# Shaping an antibody against a Serpentinicella thioredoxin-like protein

The target is a thioredoxin-like protein from Serpentinicella, possibly one domain of a longer chain. The antibody's site spans a helix, the loop that follows it and a neighbouring strand.

Target sequence: MNIKIFEVVCCKGGKLENILIRALEELQIKVDFEVINDIQSILNEGILSPPTLKINNKIYISGRLPSVEQVKEAILKAKEEI

Starting antibody Fv: VH: EVQLVESGGGLVQPGGSLRLSCAASGFTFDDYLMSWVRQAPGKGLEWVSVIDVGGNILYADSVKGRFTISRHNSKNTLYLQMNSLRAEDTAVYYCARLPGSNDVWGQGTTVTVSS VL: DIVMTQSPSFLSASVGDRVTITCRASQGVSILLAWYQQKPGKAPKLLIYAASKLQSGVPSRFSGSGSGTEFTLTISSLQPEDFATYYCQQFMLNTPPTFGQGTKLEIK

A model of the two together, with the target as the first chain:
Amino acid sequence: MNIKIFEVVCCKGGKLENILIRALEELQIKVDFEVINDIQSILNEGILSPPTLKINNKIYISGRLPSVEQVKEAILKAKEEI
Amino acid sequence: EVQLVESGGGLVQPGGSLRLSCAASGFTFDDYLMSWVRQAPGKGLEWVSVIDVGGNILYADSVKGRFTISRHNSKNTLYLQMNSLRAEDTAVYYCARLPGSNDVWGQGTTVTVSS
Amino acid sequence: DIVMTQSPSFLSASVGDRVTITCRASQGVSILLAWYQQKPGKAPKLLIYAASKLQSGVPSRFSGSGSGTEFTLTISSLQPEDFATYYCQQFMLNTPPTFGQGTKLEIK
């Protein structure tokens, strides 16, 4: 499972990153993820509207900050499609 | 060969509708931001709409509420539904894969709005 | 929306001249700016991306510079094929990717 999150961070820690950590803890899933917060890199991936959650090269959440439950649903859906 | 081909342009009366299509080939369509850009006769380029890889959409204020961009990834096709057309919508409409180092533009399709 | 203002709108020059075109953004766009060339009846062609990076196949006489709100396209020695209209476009996140109004470069 390859998880990427895209967000612009102005302060300490990213909001989507914290939500993802919580979702993984609640699902008891141990997986590394990549945080992409460089604006040019976000745009190079074809993303205009962070925050964005991409799992296994598929976008599950984009343009709005998700709830923990929405991220959990995305992770479980991506796991079933393996 | 990377290619974009627009179709669906034509002559239409004010208040009418047209649907533009853009067929993409030679690249992984799903991975790219896709845009519509227009150019009125003798005028500059005007960005019309963009749809990103996550399905997020922006519109120019001049077309908001009247135009709808969409993409059908399995058909490698970008669409622009144009409703409530006005004379000022008369332009060549380009489909474009933007931004970045690998821009691709179609040849354009002409929309003429005239009574 | 971010307004992109090009200067000058029209420019007359001779073959061999050094030409500069300026693009100013109404708010900061980092280096997220591209330059395009357009000839009559043709689709635009990318020259410069990321403010300063030369697109593959574009002659080295073209160069770009700037960041934030001020950007410059330079043609070091103008060639006959360079007479065209030039546009800048910004790509800031979460905003419309707007164009400048264009600069028409004509032969003197």

All structures and binding outcomes here come from computational prediction, not from measurement. Numbering is sequential along each chain. Antibody residues carry the prefix VH or VL, and residues without it belong to the target.

The target helix presents I39, Q40, I42 and L43, the loop runs from G46 to P50, and the strand supplies I59 and S62. At the start, VL covers the helix, VH reaches the strand, and both meet at the loop. Each variant is made from, and compared with, the template: the best design so far.

## CDR-L3 and CDR-H2 around the target loop

Variant 1. What does VL L93M, in CDR-L3, do to binding?

Result: Predicted binding is about the same, and the template stays. Like the leucine, methionine nestles against target I39, I42, L43, L48 and P50. This hydrophobic patch between helix and loop appears to accept either nonpolar side chain.

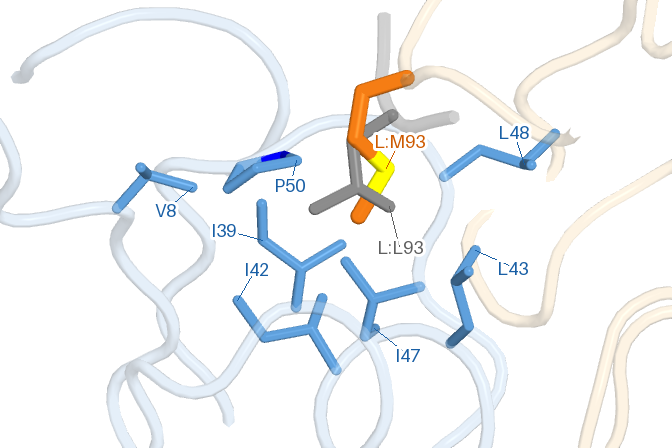
VL L93M beside target I39, I42, L43, L48 and P50, with the old side chain gray, the new one orange and the target's residues blue. In every panel, a dashed line is a polar contact in that particular model; some don't hold up in repeat predictions, and the text doesn't count them.

Variant 2. How does VH D52T + VL L93Q fare?

Result: The model makes this variant far less likely to bind and gives it no reliable placement. In the template, VH D52 of CDR-H2 hydrogen-bonds to the backbone of target L48 and S49. Threonine may not reproduce those bonds, while glutamine brings a polar amide to the hydrophobic patch. Either edit could be responsible.

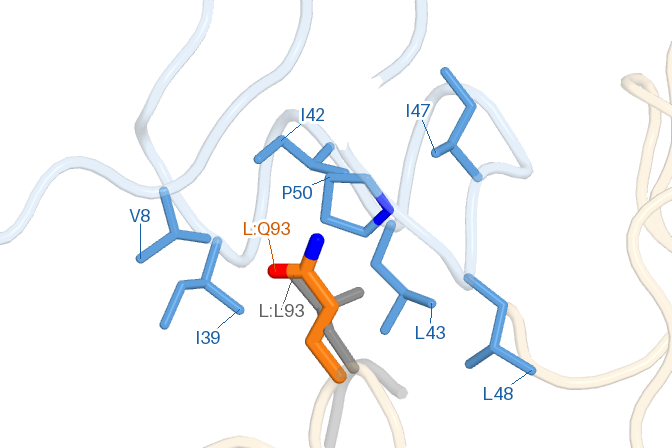
VL L93Q overlaid on the template's pose, near target I39, I42, L43, L48 and P50.

Variant 3. What follows from VH D52S + VH G54V, both in CDR-H2?

Result: The pair is expected to reduce affinity greatly. Serine lacks the reach and charge of the aspartate that holds the target backbone, and valine adds bulk where glycine only grazed target I59. With no dependable structure for the variant, both explanations remain inferences.

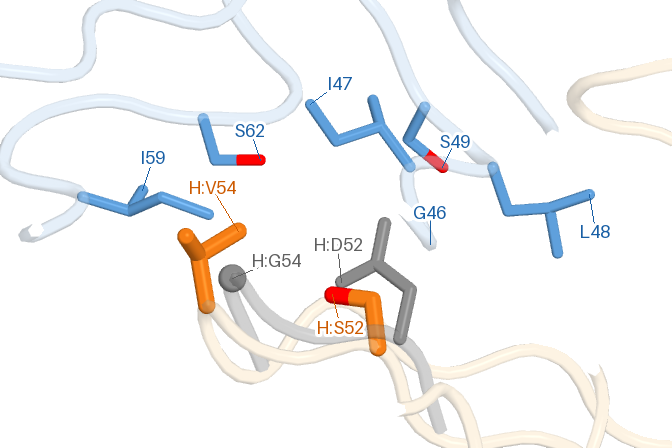
VH D52S + VH G54V on the template's pose, with target L48, S49, I59 and S62.

Variant 4. What is the effect of VH L58Y, further along CDR-H2?

Result: The modelled interaction gets much stronger, and this variant becomes the template. Tyrosine keeps the leucine's contact with target L48 and adds a hydrogen bond to S49, while VL N94 loses its own bond to that serine. A ring tipped with a hydroxyl seems well suited to a spot where hydrophobic and polar target residues sit side by side.

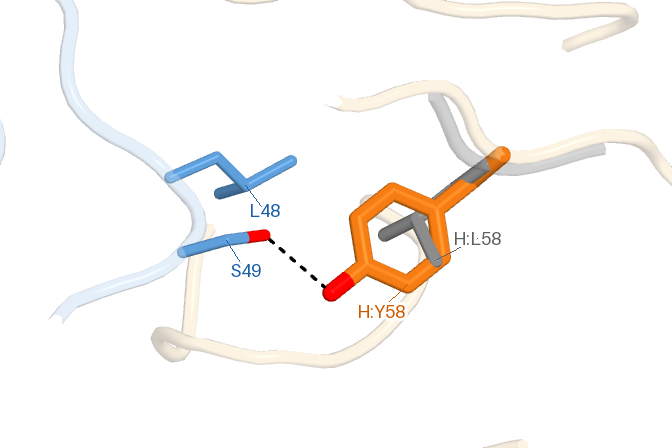
VH L58Y next to target L48 and S49.

## CDR-H1 and the helix-facing side of VL

Variant 5. How does the design respond to VH D52S + VL L32Q + VL M92E?

Result: It is predicted to bind far worse, with no settled position on the target. The aspartate that bonds to the loop backbone is gone again. In CDR-L1, a polar residue replaces the leucine lying against target I39 and Q40, and in CDR-L3 a charge arrives where VL M92 brushed L48. Their separate costs cannot be told apart.

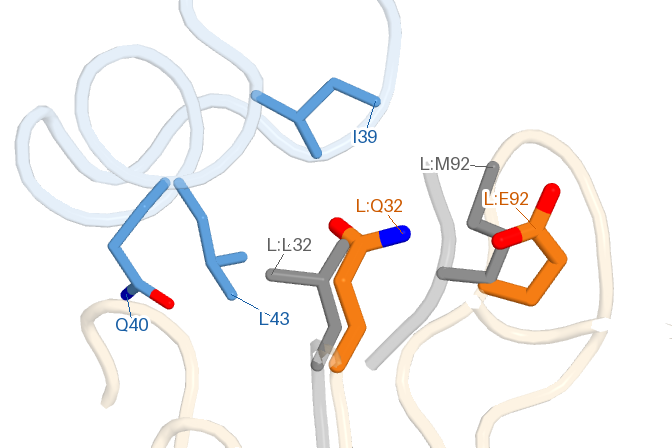
VL L32Q + VL M92E superimposed on the template's pose, near target I39, Q40 and L43.

Variant 6. What happens with VH L33V + VL F91P?

Result: Binding becomes much less likely, by the model, and no clear complex emerges. In the template, VH L33 of CDR-H1 rests on target G46 and L48, and VL F91 of CDR-L3 on L43. Both replacements are shorter and may leave gaps, and proline could also distort its loop.

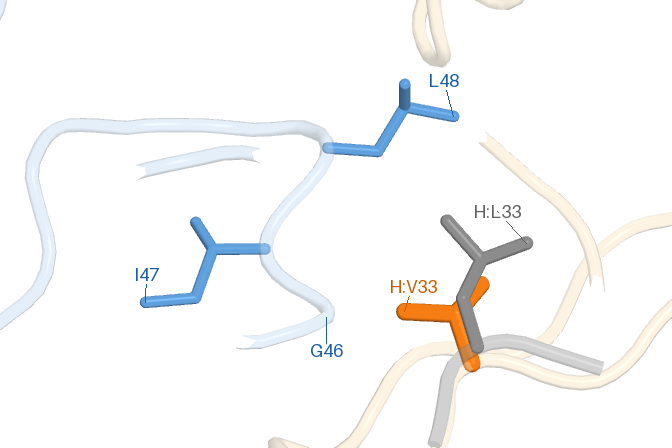
VH L33V placed on the template's pose, beside target G46, I47 and L48.

Variant 7. What does VH L33Y do alone?

Result: A large drop in affinity is expected, and the antibody's placement becomes uncertain. The leucine meets the target loop at L48 and at G46, where the absence of a side chain allows a close approach. A rigid aromatic ring may be too bulky there.

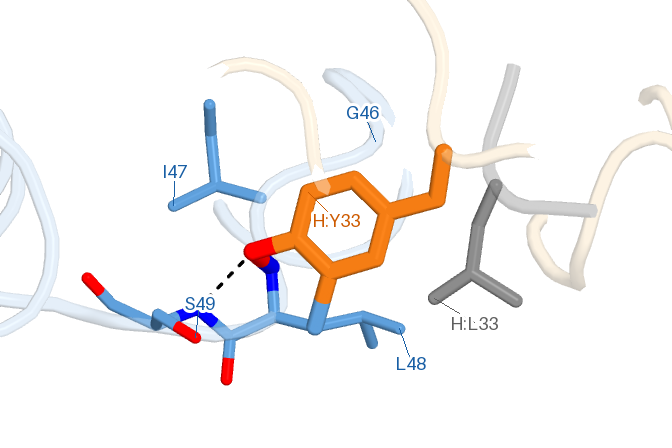
VH L33Y with target G46, I47, L48 and S49.

Variant 8. And what of VH L33F?

Result: This too is predicted to bind far worse, with no trustworthy arrangement to replace the leucine's contacts at target G46 and L48. Phenylalanine is tyrosine without the hydroxyl, so the shared outcome points to the ring's size or shape as the likely problem.

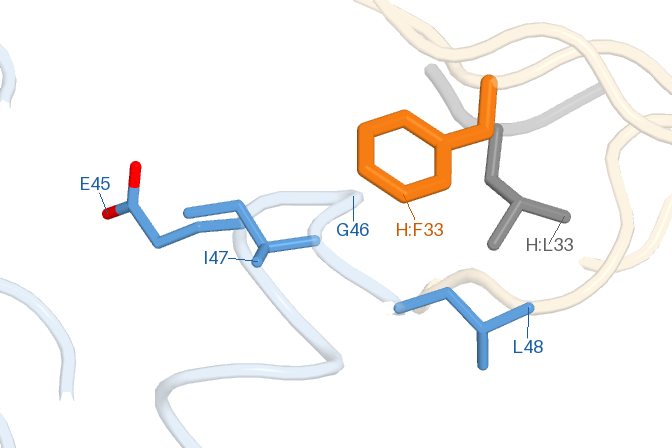
VH L33F overlaid on the template's pose, near target E45, G46, I47 and L48.

## Around target S49 and the VH loops

Variant 9. Where does VH N56Q + VL L93N + VL T95A lead?

Result: The modelled interaction gets far weaker and has no well-defined geometry. VH N56 of CDR-H2 had touched target S49 and hydrogen-bonded to S62, whereas VL T95 only skimmed L48. Placing asparagine in the hydrophobic patch at VL 93 is a plausible cause, though the other edits may contribute.

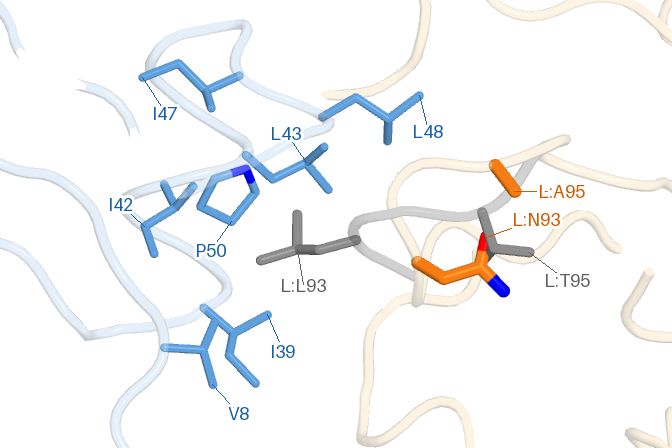
VL L93N + VL T95A on the template's pose, with target I39, I42, L43, L48 and P50.

Variant 10. How does VH N56F compare with the template?

Result: It is predicted to bind worse. The ring lies against target S49 and G63 but cannot make the asparagine's hydrogen bond to S62. Nearby, VH D52 loses its bond to the S49 backbone, and both VH D52 and VH V53 lose contact with I47. The new packing apparently fails to repay a looser CDR-H2.

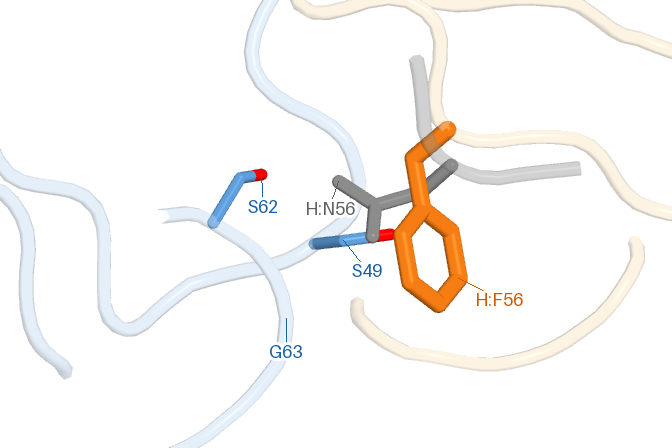
VH N56F among target S49, S62 and G63.

Variant 11. What comes of VL I31T + VL N94F?

Result: The pair is expected to enhance affinity, and both edits enter the template. VL F94 keeps the backbone-to-backbone hydrogen bond with target L48 and the contact with S49. It gives up the asparagine's bond to the P50 backbone but packs against V8 and P50, and VL L32 gains contact with L43. VL 31, in CDR-L1, hardly reaches Q40 before or after. The added nonpolar contact at VL 94 is the likelier explanation, although neither edit is tested alone.

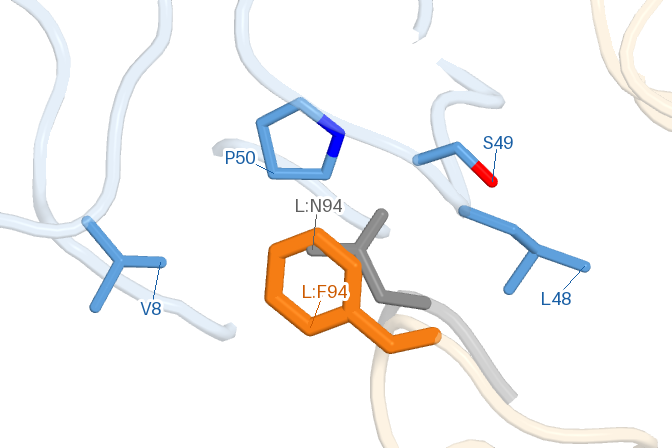
VL N94F beside target V8, L48, S49 and P50.

Variant 12. What is the outcome of VH L33M + VH N102G + VH D103T?

Result: This variant is more likely to bind, by the model, and all three edits are carried forward. Methionine touches target G46 and L48 just as leucine did, and its flexible chain may fit where rings do not. The other two positions, in CDR-H3, make no lasting target contact in either form. The contacts therefore do not explain the gain.

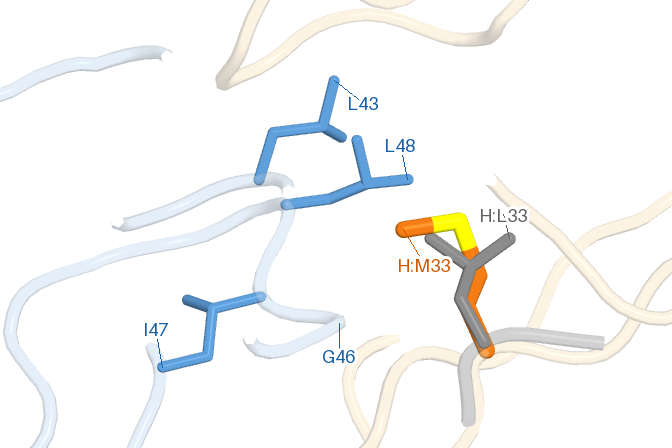
VH L33M near target L43, G46, I47 and L48.

## The helix and strand flanks

Variant 13. How does VH Y58S + VL S30F + VL L32W affect binding?

Result: Predicted affinity falls sharply, and no convincing pose is found. Serine removes the ring that lay on target L48 and probably cannot reach S49 as tyrosine did. CDR-L1 also gains two large rings, one at the fringe of I39 and one where leucine fitted against I39, Q40 and L43. Lost contact, crowding or both could be at work.

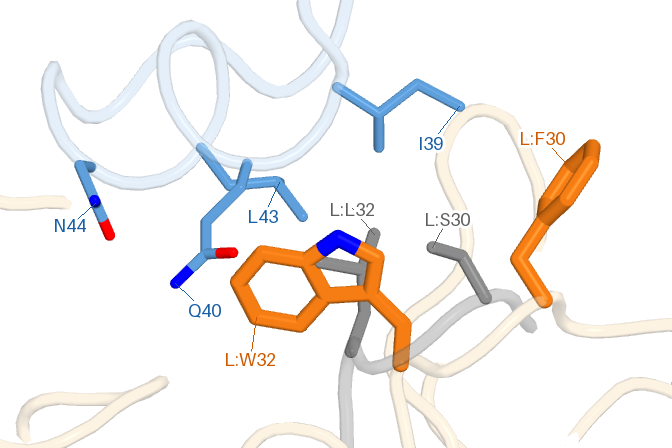
VL L32W + VL S30F superimposed on the template's pose, beside target I39, Q40, L43 and N44.

Variant 14. What does VL L93V do by itself?

Result: The modelled interaction gets weaker. Leucine spans target I39, I42, L43, L48 and P50, but valine retains only P50. Since methionine was tolerated earlier, this position seems to need length as well as hydrophobicity.

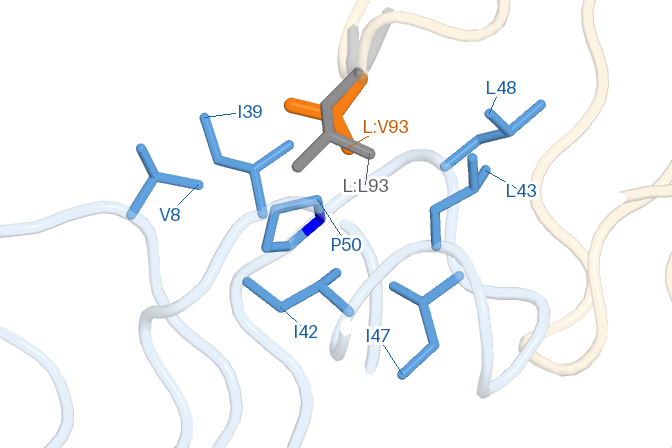
VL L93V with target I39, I42, L43, L48 and P50.

Variant 15. What changes with VH G54T?

Result: The edit is expected to reduce affinity. Glycine only grazed target I59 and S62, while threonine presses on I47, I59 and S62 and hydrogen-bonds to S62. However, VH D52 loses its bond to the S49 backbone, VH V53 its contact with I59, and VH N56 its bond to S62. A side chain here seems to gain contacts by displacing more useful ones.

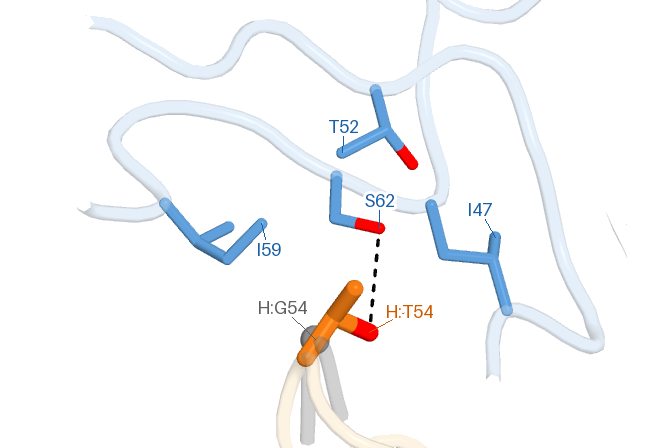
VH G54T near target I47, T52, I59 and S62.

Variant 16. How does VH G54R + VL F94V turn out?

Result: It is far less likely to bind, by the model, and its position on the target is unresolved. Arginine may crowd CDR-H2 where glycine sat at the edge of target I59 and S62. Valine would probably cover less of V8, S49 and P50 than phenylalanine does. Neither effect is isolated.

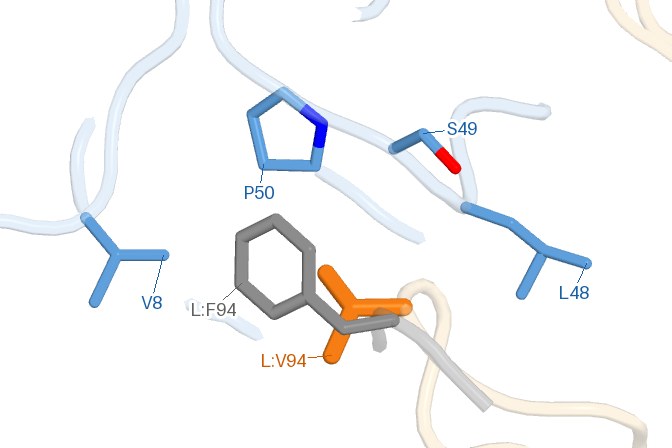
VL F94V placed on the template's pose, with target V8, L48, S49 and P50.

Variant 17. What is the effect of VL F91W?

Result: Predicted binding is essentially unchanged, so the template keeps phenylalanine. Tryptophan preserves the contact with target L43 and also reaches L48. There appears to be room for the larger ring, but the added contact brings no clear benefit.

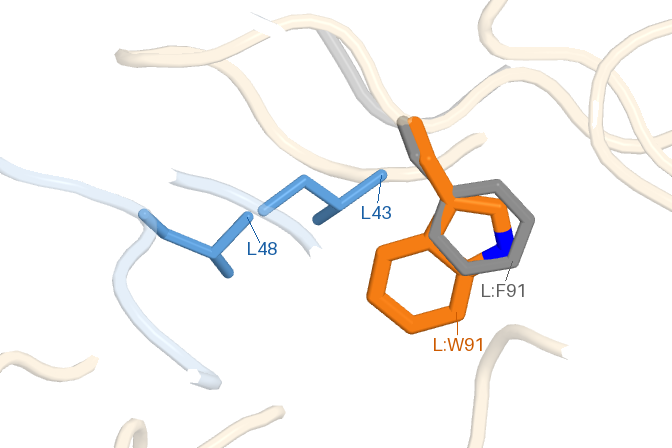
VL F91W beside target L43 and L48.

## The whole interface

The best design is variant 12, which carries VH L33M + VH L58Y + VH N102G + VH D103T + VL I31T + VL N94F. It is predicted to bind far better than the starting antibody, and its interface is modelled with confidence.

Final sequences: VH: EVQLVESGGGLVQPGGSLRLSCAASGFTFDDYMMSWVRQAPGKGLEWVSVIDVGGNIYYADSVKGRFTISRHNSKNTLYLQMNSLRAEDTAVYYCARLPGSGTVWGQGTTVTVSS VL: DIVMTQSPSFLSASVGDRVTITCRASQGVSTLLAWYQQKPGKAPKLLIYAASKLQSGVPSRFSGSGSGTEFTLTISSLQPEDFATYYCQQFMLFTPPTFGQGTKLEIK

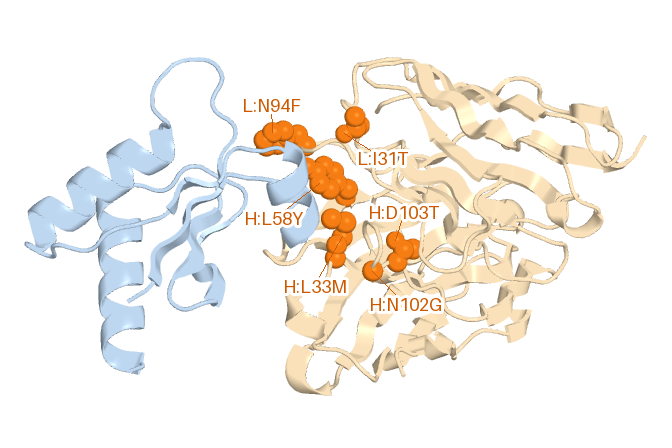
The final complex, with the target pale blue, the antibody pale orange and side chains that differ from the start as orange spheres.

The predictions favor a binder that surrounds target L48 with nonpolar side chains while hydrogen-bonding to the loop's backbone. Those bonds come from VH D52 to L48 and S49, and from the backbones of VH V53 and VL F94 to G46 and L48, respectively. Tyrosine at VH 58, which combines packing with a bond to S49, gives the clearest single gain. Asparagine at VH 56 and glycine at VH 54 appear to preserve the fit beside the strand.

Toward the helix, the predictions favor hydrophobic side chains with enough reach: leucine or methionine at VL 93, phenylalanine or tryptophan at VL 91, and the retained leucine at VL 32. Phenylalanine at VL 94 and methionine at VH 33 suit the loop, though each is supported only in combination with other edits.

The changes to avoid, by the model, are aromatic rings at VH 33, phenylalanine at VH 56, added bulk at VH 54 and a short side chain at VL 93. Replacing VH D52 or making VL 93 polar also looks risky: every such variant is predicted to bind far worse, although each carries other edits too.